# Nanobody variants against an HTH hxlR-type domain-containing protein

Target, an HTH hxlR-type domain-containing protein: MYVKKNPMDYSDCPVRIAIDVLSSSWNAWLISEISKGVVRPCDLQRSISIAPKRVLTKQLGELEKMGILEKKVYPVLPLKVEYSLTEAGKGLIPIIDQMWQWGDHYKEDYINNTKLI

Starting nanobody, numbered sequentially along its chain: QVQLVESGGGLVQAGGSLRLSCAASGRTDSLQVMGWFRRAPGKEREFVATILLDEGITFYTDSVKGRFTISRDHAKNTVSLQMNSLRPEDTAVYYCAALEWLTVSEDPSGYDYWGQGTRVTVSA

Nothing was measured: all structures and effects on binding are a model's predictions.

1. Does changing R to H at position 27 (CDR1) and F to P at position 59 (CDR2) affect how the nanobody binds? Prediction: It seems to, and binding weakens. Binder F59 originally rests against target P75, V76, L77 and L79, while binder R27 lies beside target R54. The variant cannot be placed reliably on the target. Losing the aromatic ring is a plausible cause, but neither substitution is tested alone.

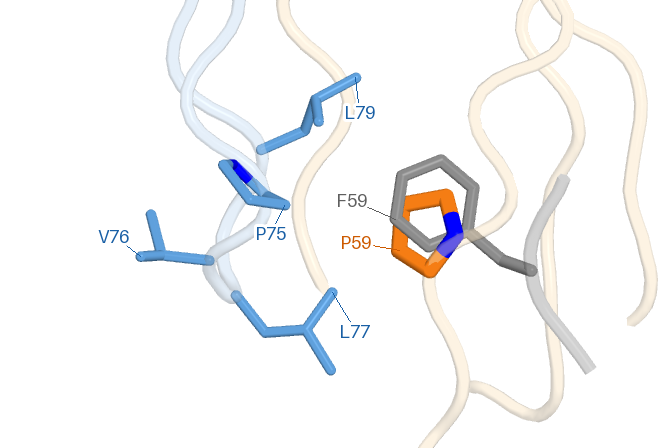
F to P at binder position 59, with the old side chain gray, the new one orange and target P75, V76, L77 and L79 blue. In every panel, a dashed line is a polar contact in that particular model; the text counts only contacts that most of the models share.

2. Where does the variant with E to D at position 100 (CDR3) stand relative to the running best? Prediction: About level with it. Binder E100 lies against target R54 and makes a backbone hydrogen bond to target T57, whereas the shorter D100 only grazes target K53 and T57. The glutamate apparently contributes little, and the starting design stays.

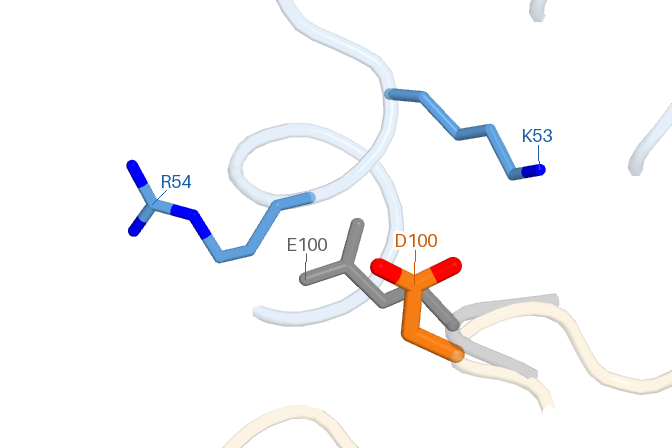
E to D at binder position 100, with target K53 and R54.

3. Is the interaction likely to be reinforced by S to P at position 30 (CDR1) with F to Y at position 59? Prediction: No, likely undermined. Beforehand, binder S30 touches target R54 and binder F59 covers a nonpolar target loop. No dependable bound structure emerges afterward. Proline may constrain CDR1, or the tyrosine hydroxyl may suit that nonpolar surface poorly.

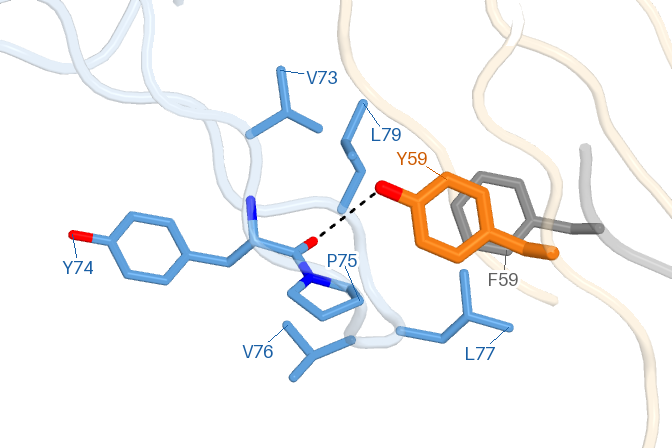
F to Y at binder position 59, with target V73 through L77 and L79.

4. Is binding enhanced by R to E at position 27? Prediction: No, essentially unaltered. Binder R27 puts a positive charge near the positive target R54. E27 keeps the contact and turns it into a salt bridge, which looks favorable yet brings no clear benefit. The contacts do not explain why, and the binder keeps R27.

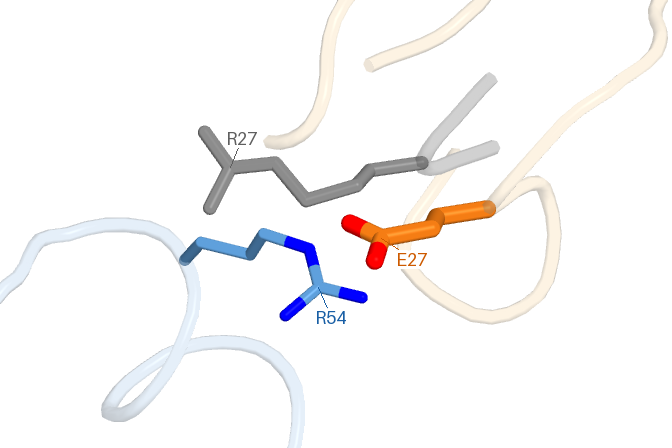
R to E at binder position 27, with target R54.

5. Is the variant with W to T at position 101 (CDR3) likely to gain or lose affinity? Prediction: Likely to gain, and it becomes the running best. Binder W101 touches target P41, Q45 and K53, while T101 keeps only K53. Binder S105 now meets target P78, although binder E100, L102 and V104 give up contacts. The smaller side chain may let CDR3 settle more comfortably.

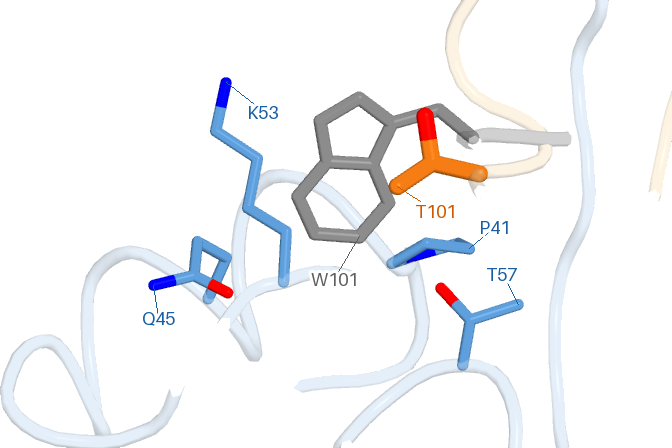
W to T at binder position 101, with target P41, Q45, K53 and T57.

6. Does R to S at position 27 with L to I at position 102 (CDR3) affect binding? Prediction: It seems to, and binding weakens sharply. In the running best, binder R27 is near target R54 and binder L102 nestles against target L79 and V81. The variant's placement is uncertain. Since position 27 tolerates glutamate, suspicion falls on isoleucine's different branching, though its effect is not isolated.

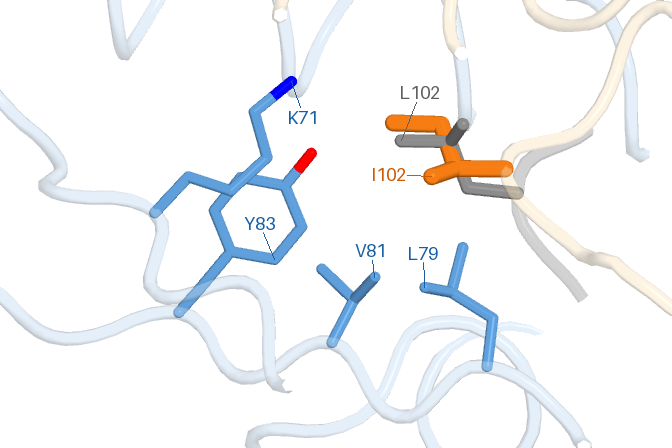
L to I at binder position 102, with target K71, L79, V81 and Y83.

7. Where does L to D at position 102 leave the nanobody relative to the running best? Prediction: Far behind. The leucine that meets target L79 and V81 gives way to a short, charged side chain, and no convincing binding arrangement is found. Burying a carboxylate against these hydrophobic residues is probably costly.

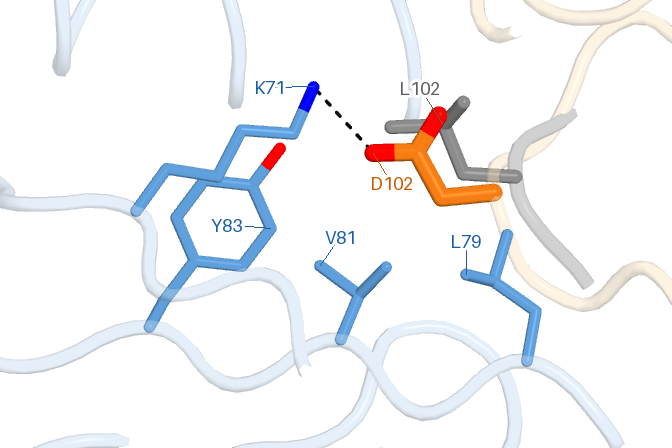
L to D at binder position 102, with target K71, L79, V81 and Y83.

8. Is T to I at position 101 likely to reinforce the interaction? Prediction: No, it likely undermines it. Binder I101 touches target K53 just as threonine does, and binder V104 even regains target L77, so the contacts offer no explanation. With both tryptophan and isoleucine trailing threonine, this position may prefer something small and polar.

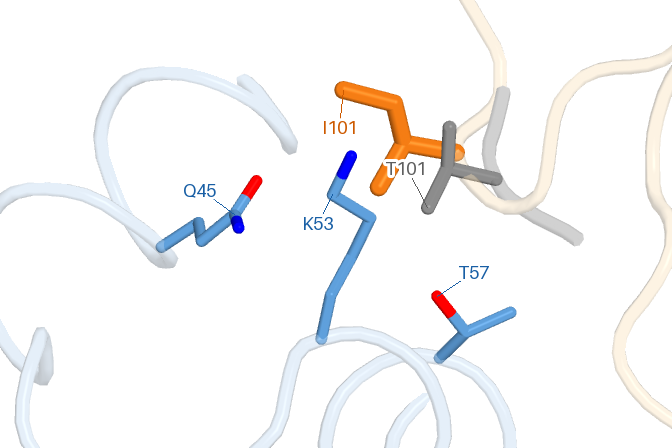
T to I at binder position 101, with target Q45, K53 and T57.

9. Is binding enhanced by S to I at position 105 (CDR3)? Prediction: No, essentially unchanged, so serine stays. Binder I105 trades serine's contact with target P78 for target L77 and L79. Binder E55 picks up target V73, but binder V104 loses its backbone hydrogen bond with target L79. The gains and losses may cancel.

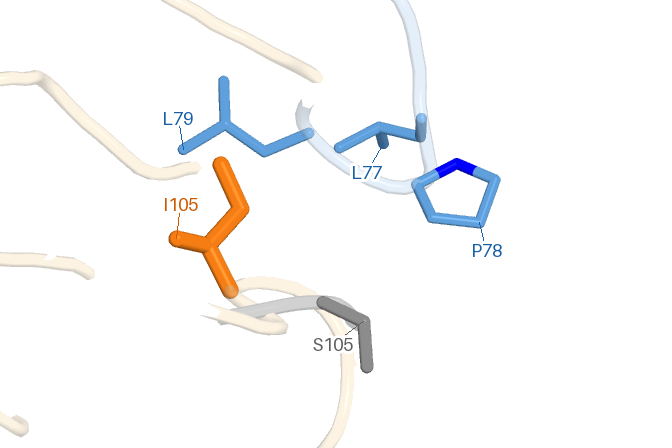
S to I at binder position 105, with target L77, P78 and L79.

10. Should affinity rise or fall with E to Y at position 100? Prediction: It likely rises, and the substitution is carried forward. Binder E100 has a salt bridge with target R54 at this stage. Y100 instead lies against target K53 and R54 and makes a backbone hydrogen bond to target T57. Binder T101, L102 and V104 gain contact with target P41, K71 and L77 respectively, while binder S30, E55 and I57 lose some packing. An aromatic ring suits the long, positively charged side chains of lysine and arginine, and may seat CDR3 better.

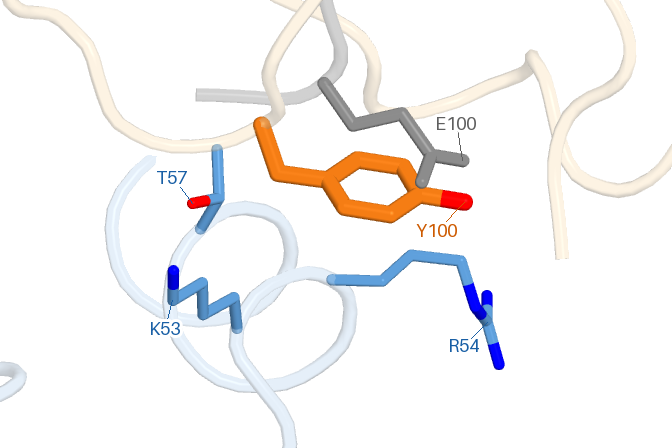
E to Y at binder position 100, with target K53, R54 and T57.

11. Does T to S at position 103 (CDR3) affect binding? Prediction: It seems to, and binding improves, giving a new running best. Either residue only brushes target C42 and L79, but binder S105 gains contact with target P78. Removing a methyl group may help indirectly by letting the loop adjust.

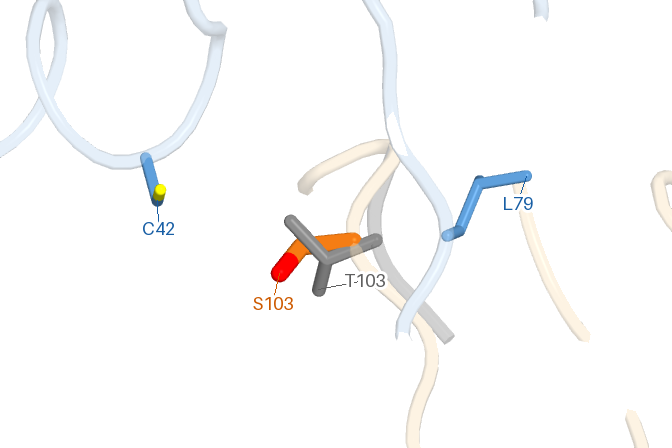
T to S at binder position 103, with target C42 and L79.

12. Where does the variant with Y to D at position 100 stand against the running best? Prediction: Behind it. Binder D100 still touches target R54 but loses target K53 and the hydrogen bond to T57. Binder T101 shifts from target P41 to K53, and target R54 loses its packing with binder R27 and its salt bridge with binder D29. A complementary charge apparently cannot replace the ring.

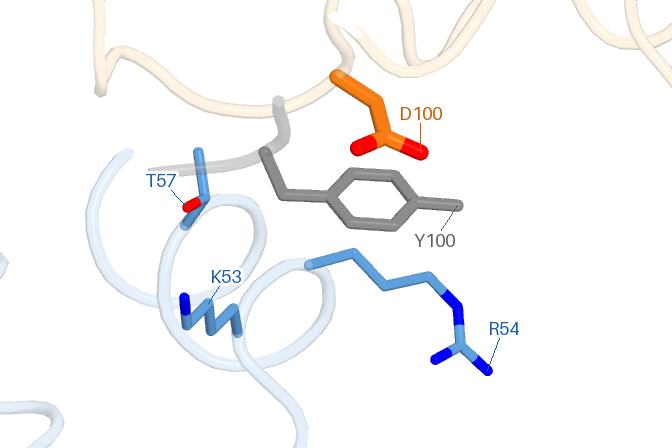
Y to D at binder position 100, with target K53, R54 and T57.

13. Is the interaction likely to be reinforced by L to D at position 99 with S to T at position 105, both in CDR3? Prediction: Yes, likely reinforced, and both are kept. Binder L99 has no lasting target contact, whereas D99 forms a salt bridge with target K53. Binder T105 leaves target P78 and only skims L77, and binder D29 loses its salt bridge with target R54. The new charge pair is a plausible cause, but the substitutions are not tested separately.

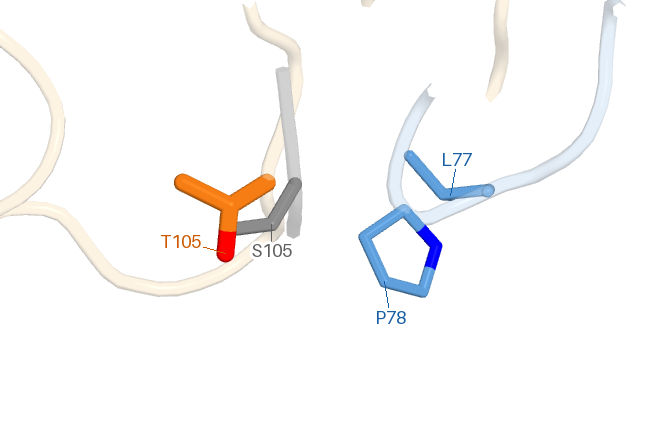
S to T at binder position 105, with target L77 and P78.

14. Is binding enhanced by Y to E at position 100? Prediction: No, diminished. Of tyrosine's target partners K53, R54 and T57, glutamate retains only R54. Binder D99 loses its salt bridge, binder T101 moves from target P41 to K53, and binder L102 parts from target K71. This suggests that tyrosine also holds its neighbors in place.

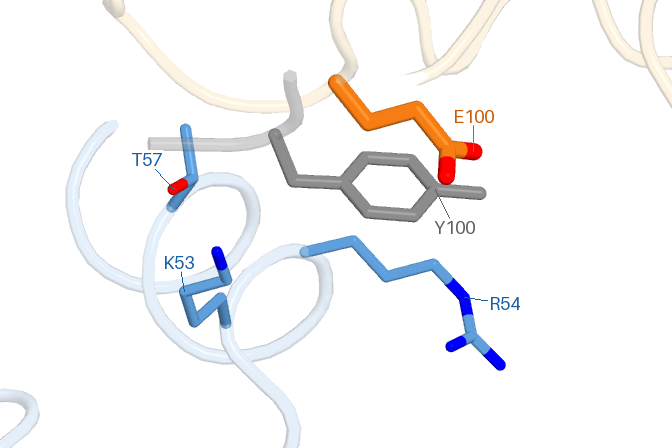
Y to E at binder position 100, with target K53, R54 and T57.

15. Is the variant with Y to N at position 100 likely to gain or lose affinity? Prediction: Likely to lose a great deal. Binder N100 keeps only target R54. The binder's D99 salt bridge breaks, its T101 swaps target P41 for K53, and its R27 no longer rests on target R54. Asparagine has neither a ring nor a negative charge for this basic patch, which may explain the size of the drop.

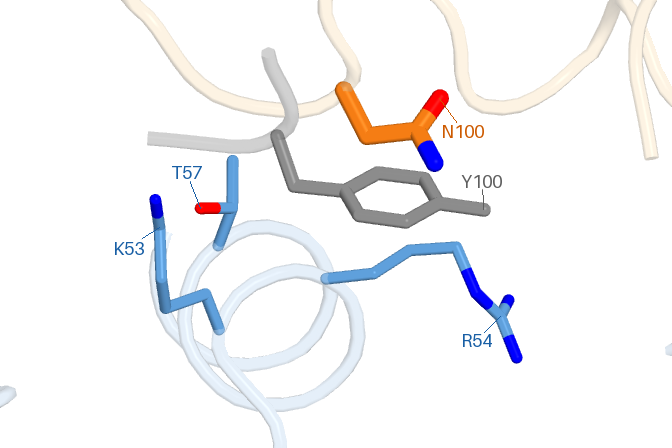
Y to N at binder position 100, with target K53, R54 and T57.

The best design overall is variant 13, which is predicted to bind far better than the start and has a confidently modelled interface. It carries D99, Y100, T101, S103 and T105, all in CDR3.

Final nanobody: QVQLVESGGGLVQAGGSLRLSCAASGRTDSLQVMGWFRRAPGKEREFVATILLDEGITFYTDSVKGRFTISRDHAKNTVSLQMNSLRPEDTAVYYCAADYTLSVTEDPSGYDYWGQGTRVTVSA

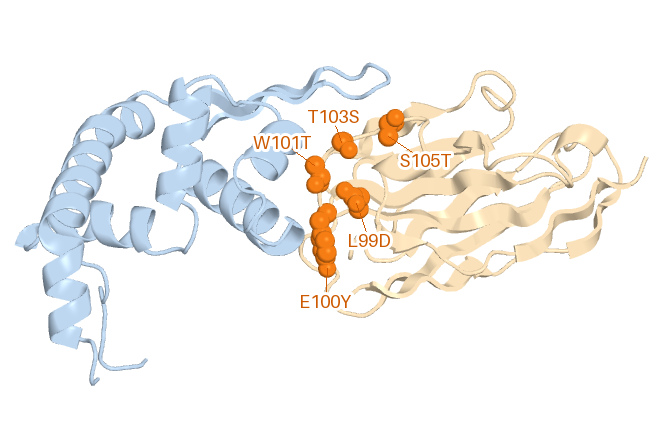
The final complex, with the target pale blue, the binder pale orange and side chains that differ from the start as orange spheres.

At the target's basic helix, the predictions favor an aromatic ring with acidic support: binder Y100 against target K53 and R54, and binder D99 and D112 paired with target K53. Nearby they favor small polar residues, threonine at binder position 101 and serine at 103.

Along the target's loop and strands, they favor keeping hydrophobic side chains: binder F59 on target P75, V76 and L79, binder L102 on target K71, L79 and V81, and binder V104 on target L77 and L79. Binder E55 adds a salt bridge to target K71.

On the binder, the predictions argue against replacing Y100 with an acid or asparagine, putting tryptophan or isoleucine at 101, or putting aspartate at 102. Isoleucine at 102 and proline or tyrosine at 59 are also suspect, although each appears only alongside another substitution.